Helices that mix hydrophobic side chains with glutamates, lysines and glutamines pose an awkward chemical problem: a binder has to cover the greasy surface while leaving the polar groups either partnered or solvated. The site here lies on a FAD synthase middle domain-containing protein from a Chloroflexota bacterium, and the binder is a nanobody.

Target: MYDYLEKGQVVHSSSFDIMVGESFFAKELEQIQNKFLDVDIGSYPFSRDEKYGATLVIRSTNEKNLGVCENLVKQMISETNHE

Starting nanobody: QVQLQESGGGLVQAGGSLRLSCAASERISENYSMGWFRQGPGKEREFAAAISLILDVPYYADSVKGRFTISRDNDKNTVYLQMNSLKPDDTAVYYCAATTALFRLLVRNARRYDYWGQGTQVTVSS

Folding the sequences together gives this model.
């Protein structure tokens, strides 16, 4: 809920880690991104304590579409971890 | 609660075409994928095609890619399977089904499908 503003917009953000390389999810992430023109999805590779993966960051001023996109990204991560 | 009804099966000569329809009893949540599975004589049920409703992304088994096209009509709560260049090996009972899986690996897995139609017979004569 916004009780503001004349110029500033609140940008809502969520992030999730996925513990596989980008080649395992790049196509699926693109499918999600193409659904939402007003949501930005970034992928940021990491290496932590000999673990590799990416942090997926989802940003939007549209809180409703952020929520839908967030659920799709969570589901993508869940389905990627099943083989 | 979704009920699924297939139609459009029948007898066709090899090289011919059929279009299967799957009507849902009510609007299907966008959180679902709709799939087609088939079971030929003496064979296990196998994945043929699926479409993610929220992503509008189709998936195909290698054996049908390029010959079958899955599509949907949101206004009619209906999913279609256009089958071209049919072969005798395509002879099977075709089942429509629904799952909450959305992506490539799990939409192919019959065990992930919660709702199933009764099936429609497709017979391709040589």

All structures and binding outcomes are computed predictions, untested by experiment. Numbering is sequential along each chain, with no antibody scheme applied.

At the start, the binder's CDR2 sets Ile54, Leu55 and Val57 against target Leu72, Ile32 and Gln31, respectively. In CDR3, Phe103 lies among target Glu28, Ile32, Gln75, Met76 and Glu79, and backbone hydrogen bonds tie the loop to Gln75 and Glu79. Each variant is built from, and compared with, the best design so far, called the parent.

Y59F/T100V, applied to the starting nanobody, yields a binder predicted to be about equivalent, so the parent stays. Binder position 59 gives up only a glancing contact with target Gln31. Val100 keeps the backbone hydrogen bond to target Gln75, suggesting that the threonine hydroxyl is dispensable.

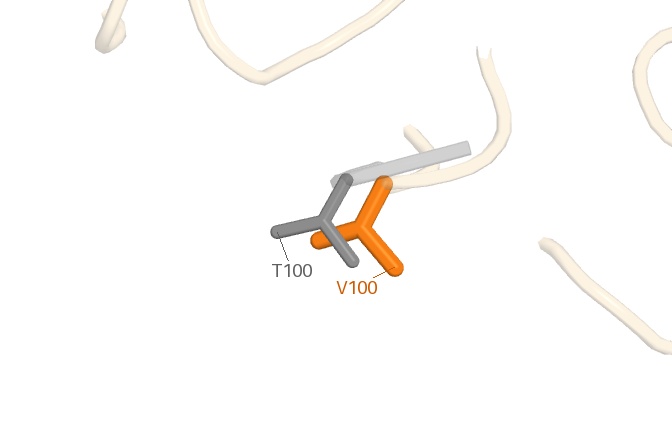
T100V is shown with the old side chain gray and the new one orange; target residues, blue in close-ups, are too distant to appear here. Here and below, any dashes link polar atoms that lie close in one sampled model; the discussion ignores those that don't recur across predictions.

Introducing Y59P/F103S is predicted to lower binding sharply. No reliable pose emerges, so the explanation is inference: serine cannot fill the space binder Phe103 occupies against target Ile32 and Met76, and proline may also distort the strand at binder position 59.

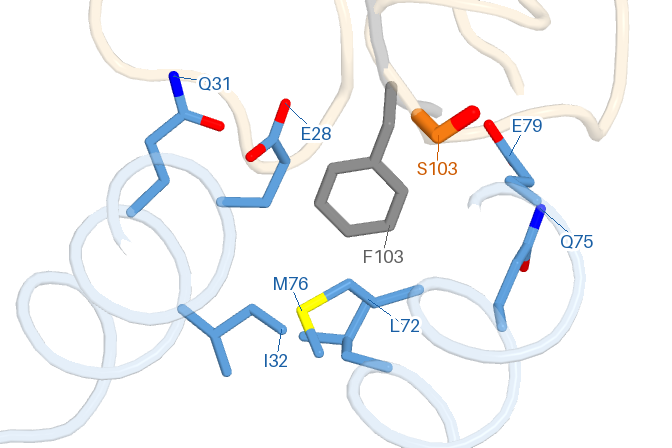
F103S is overlaid on the parent's pose, among target Glu28, Ile32, Gln75, Met76 and Glu79.

With I54F/L105P, predicted binding holds steady. Binder Phe54 retains the contact with target Leu72 and adds packing against Lys35 and Phe36, while binder Pro105 meets target Thr80. CDR2 also picks up contacts with target Glu28 and Gln31. Why these additions bring no net gain is unclear, and neither replacement is kept.

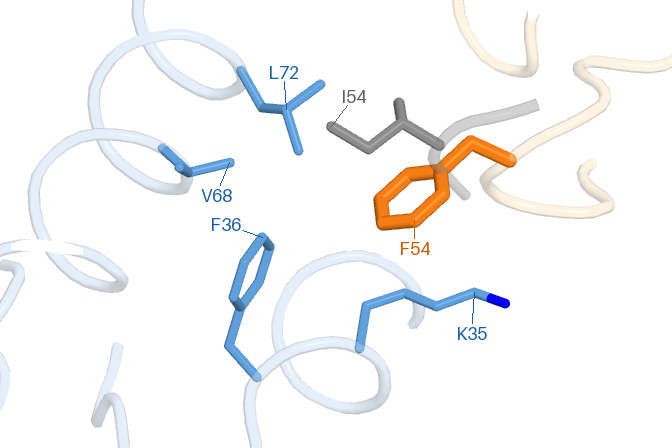
I54F is shown beside target Lys35, Phe36, Val68 and Leu72.

The predicted outcome of F103M/L106M is a large loss of binding, with no dependable placement of the nanobody. In the parent, both positions rest on target Glu79. Methionine is hydrophobic but flexible, so shape probably matters at one or both.

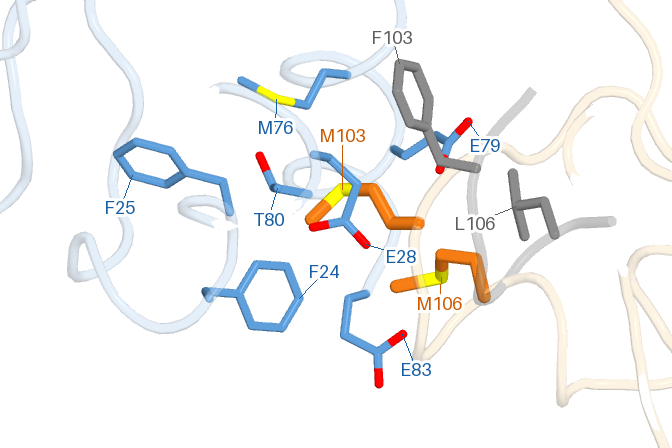
F103M/L106M is shown with target residues including Phe24, Glu28, Met76 and Glu79.

L102K/R104K, applied to the parent, yields a much looser predicted binder with an uncertain pose. Binder Leu102 normally lies against target Gln75, where a lysine may be costly to desolvate. Lys104 retains the charge, but not the geometry, of the arginine that pairs with target Glu28.

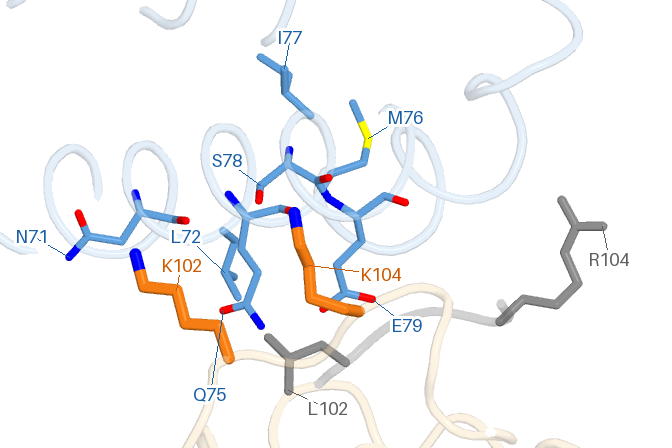
L102K/R104K is overlaid on the parent's pose, near target Leu72, Gln75, Met76 and Glu79.

Introducing I54M/T100D is expected to lower binding greatly, and leaves no trustworthy complex to inspect. Methionine may fit target Leu72 less well than binder Ile54 does, or the new aspartate may be unwelcome near a helix carrying target Glu79.

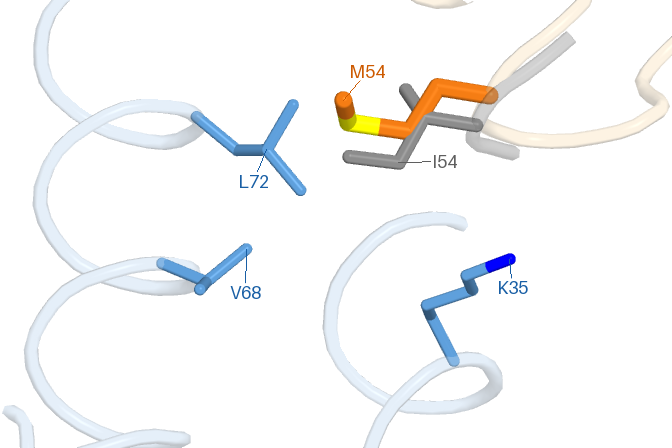
I54M is shown beside target Lys35, Val68 and Leu72.

With A101Y/L102G, modelled binding weakens severely and the pose is unresolved. Binder Ala101 only grazes target Gln75 and Glu79, but tyrosine could crowd them. Glycine removes the packing of binder Leu102 and probably loosens the loop.

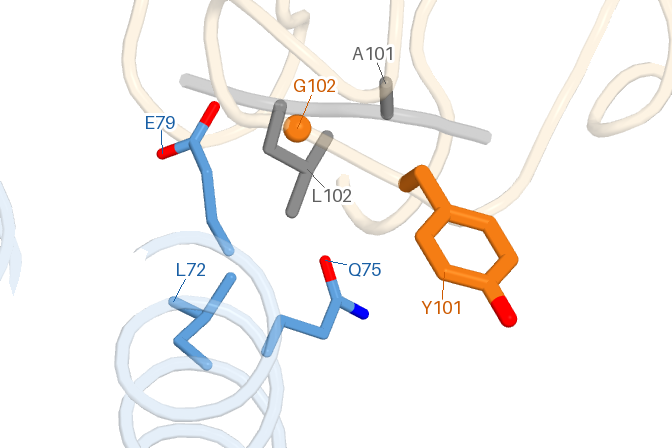
A101Y/L102G is shown with target Leu72, Gln75 and Glu79.

The computed outcome of L102K/R112N is a large loss of binding, again without a credible pose. Binder Arg112 merely brushes target His82, so suspicion falls on Lys102, now common to two poor variants, though it is never tested alone.

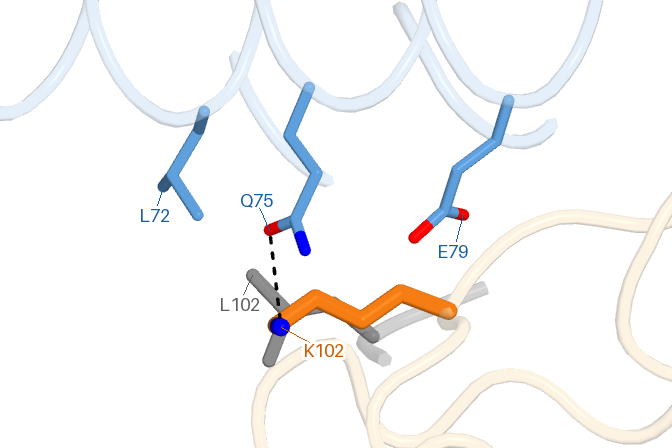
L102K is shown near target Leu72, Gln75 and Glu79.

T100R/R104D, applied to the still unchanged nanobody, yields a tighter predicted binder, which becomes the parent. Reversing the charge at binder position 104 switches its salt bridge from target Glu28 to the neighbouring Lys27. Binder Arg100 preserves the backbone hydrogen bond to target Gln75, and its charge may suit the acidic residues of the site. Either replacement could account for the gain.

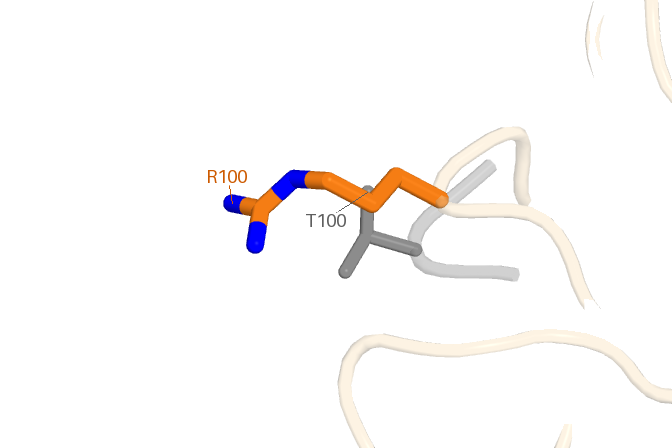
T100R is shown, with no target residue near enough to draw.

Introducing R100K/F103W is predicted to lower binding steeply. Yet binder Lys100 keeps the bond to target Gln75, and Trp103 keeps the phenylalanine's partners while adding a hydrogen bond to target Gln31. The contacts do not explain the loss; the larger indole may strain the fit, or lysine may substitute poorly for arginine.

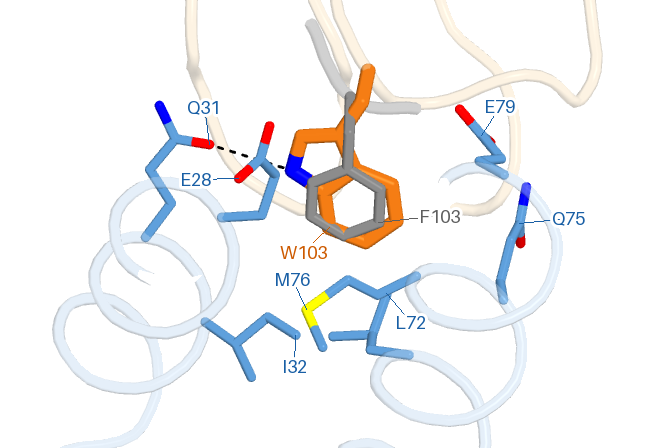
F103W is shown among target Glu28, Gln31, Ile32, Gln75, Met76 and Glu79.

With A101G/D104R, predicted binding weakens. Binder Arg104 returns to target Glu28 at the expense of the Lys27 bridge, and binder Leu106 loses its contact with target His82. This hints that aspartate is preferable at 104, although Gly101, as peripheral as the alanine, may cost something through flexibility.

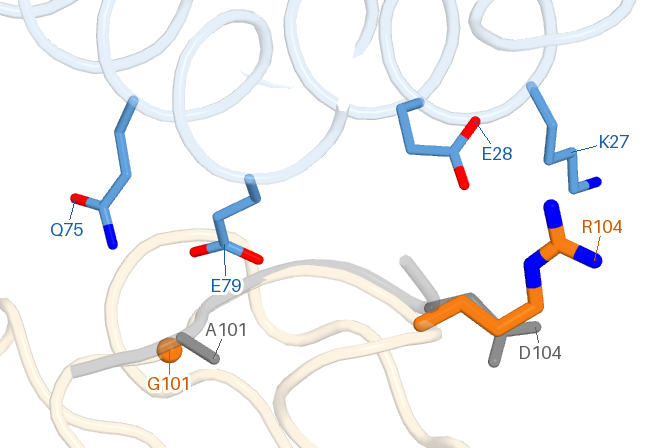
A101G/D104R is shown with target Lys27, Glu28, Gln75 and Glu79.

The modelled outcome of L105F/R112K is a gain in binding, and both replacements pass into the parent. Binder Leu105 had been lying against target Glu28 and Glu79; Phe105 keeps these and reaches target Phe24, Phe25 and Thr80. That aromatic packing is the likelier cause, since binder Lys112 stays at the fringe, but the two are not separated. The gain comes despite binder Asp104 now sitting near the like charge of target Glu28.

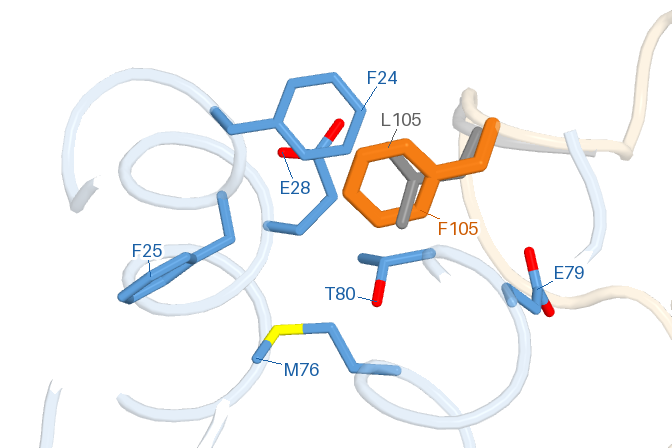
L105F is shown among target Phe24, Phe25, Glu28, Met76, Glu79 and Thr80.

L55T/Y59F, applied to this parent, yields a far looser predicted binder with no settled pose. Binder Leu55 spans target Ile32 and Leu72, a hydrophobic surface ill suited to a short, polar threonine. Since Y59F was tolerated in an earlier pairing, L55T is the more probable cause.

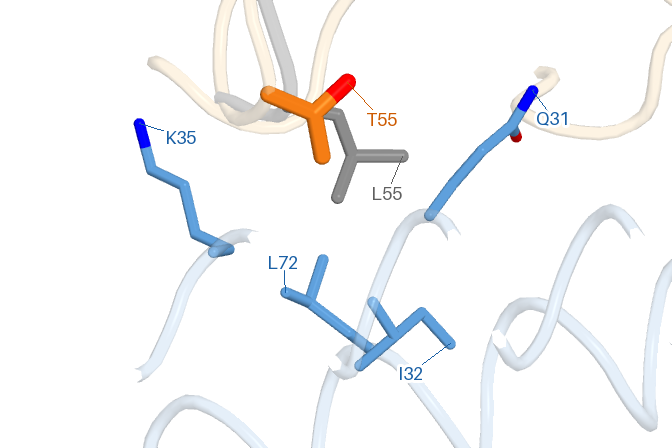
L55T is overlaid on the parent's pose, beside target Gln31, Ile32, Lys35 and Leu72.

Introducing V57E/L102F is expected to lower binding substantially, and the nanobody cannot be placed reliably. Glutamate puts a charge where binder Val57 meets target Gln31, not far from Glu28. A rigid ring at binder position 102 may also fit poorly against target Gln75.

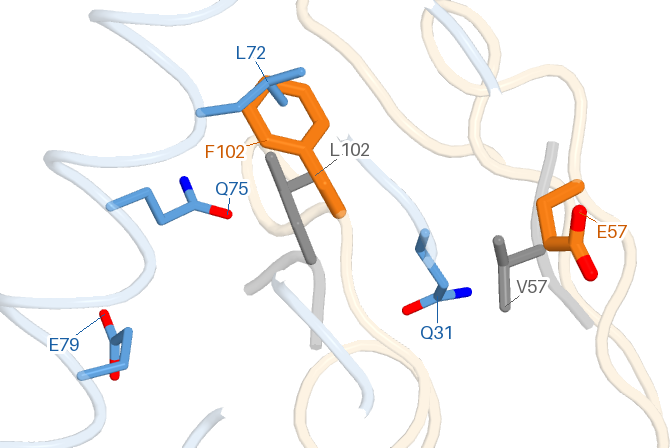
V57E/L102F is shown with target Gln31, Leu72, Gln75 and Glu79.

With I54L/F103N, computed binding weakens drastically, leaving the pose uncertain. Leucine alters only the branching of the side chain facing target Leu72. Asparagine is the harsher change, offering target Ile32 and Met76 a small amide in place of a ring, and plausibly does more of the damage.

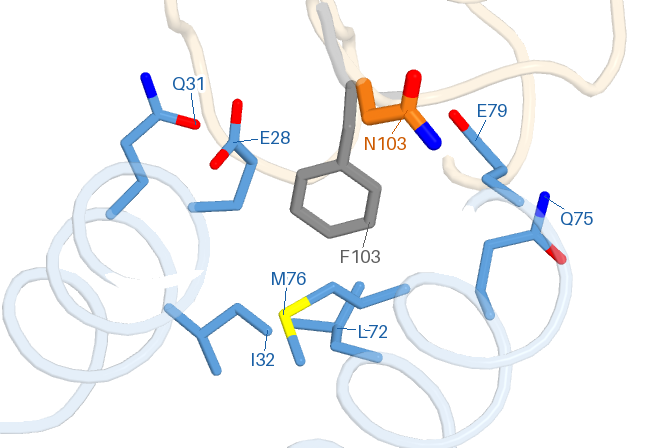
F103N is overlaid on the parent's pose, among target Glu28, Ile32, Gln75, Met76 and Glu79.

The predicted outcome of F105L/L106F is a large loss of binding. Binder Leu105 loses hold of target Phe24, Phe25, Glu28 and Thr80 and only skims Glu79, whereas binder Phe106 keeps the same partners, target Glu79 and His82. This points to the ring at 105. Separating binder Asp104 from target Glu28 evidently does not compensate.

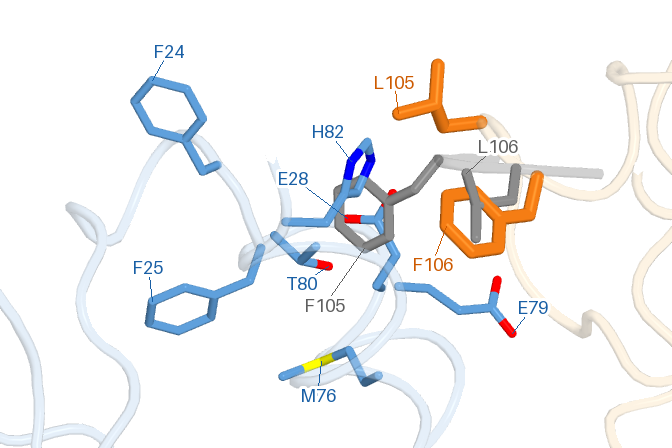
F105L/L106F is shown with target residues including Phe24, Phe25, Glu79 and His82.

L102M/F105A, applied to the same parent, yields a much looser binder in the prediction. Binder Met102 adds a contact with target Leu72, but Ala105 leaves the aromatic patch and meets only target Glu83. The binder also loses Asp104's bridge to target Lys27 and Leu106's contact with target His82, suggesting that Phe105 helps position its neighbours.

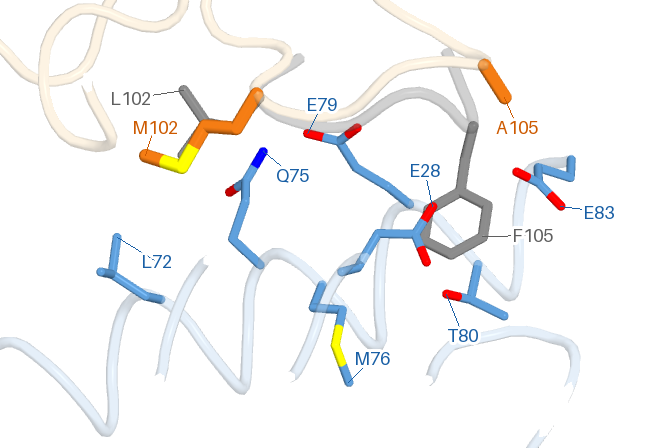
L102M/F105A is shown with target residues including Leu72, Gln75, Glu79 and Glu83.

The best design overall carries T100R/R104D/L105F/R112K. It is predicted to bind far better than the starting nanobody, through a confidently modelled interface.

Final nanobody: QVQLQESGGGLVQAGGSLRLSCAASERISENYSMGWFRQGPGKEREFAAAISLILDVPYYADSVKGRFTISRDNDKNTVYLQMNSLKPDDTAVYYCAATRALFDFLVRNARKYDYWGQGTQVTVSS

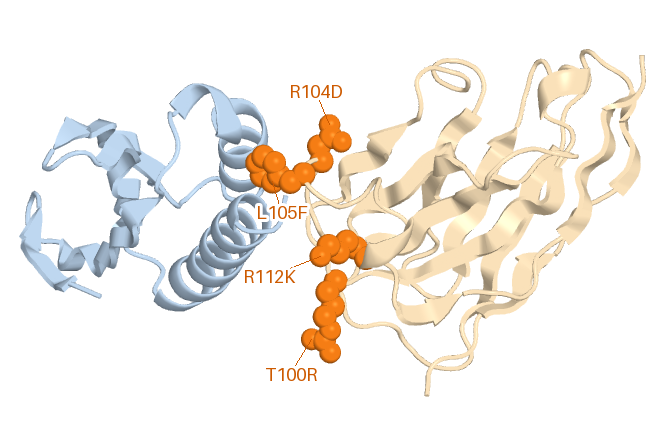
The final complex has the target pale blue and the binder pale orange, with side chains that differ from the start as orange spheres.

For this target, the predictions favor two phenylalanines in CDR3: Phe103 against target Ile32 and Met76, and Phe105 against target Phe24 and Phe25. Around them they favor aliphatic residues at binder positions 54, 55, 57, 102 and 106, though a ring at 54 appears tolerable, along with backbone hydrogen bonds to target Gln75 and Glu79. The preferred charges are binder Arg100 together with Asp104, which pairs with target Lys27.

They disfavor polar, flexible or larger substitutes for binder Phe103, smaller residues in place of Phe105, lysine or glycine at 102, and polar residues at 55 or 57. Because every variant carries two replacements, each preference for a single position remains an inference.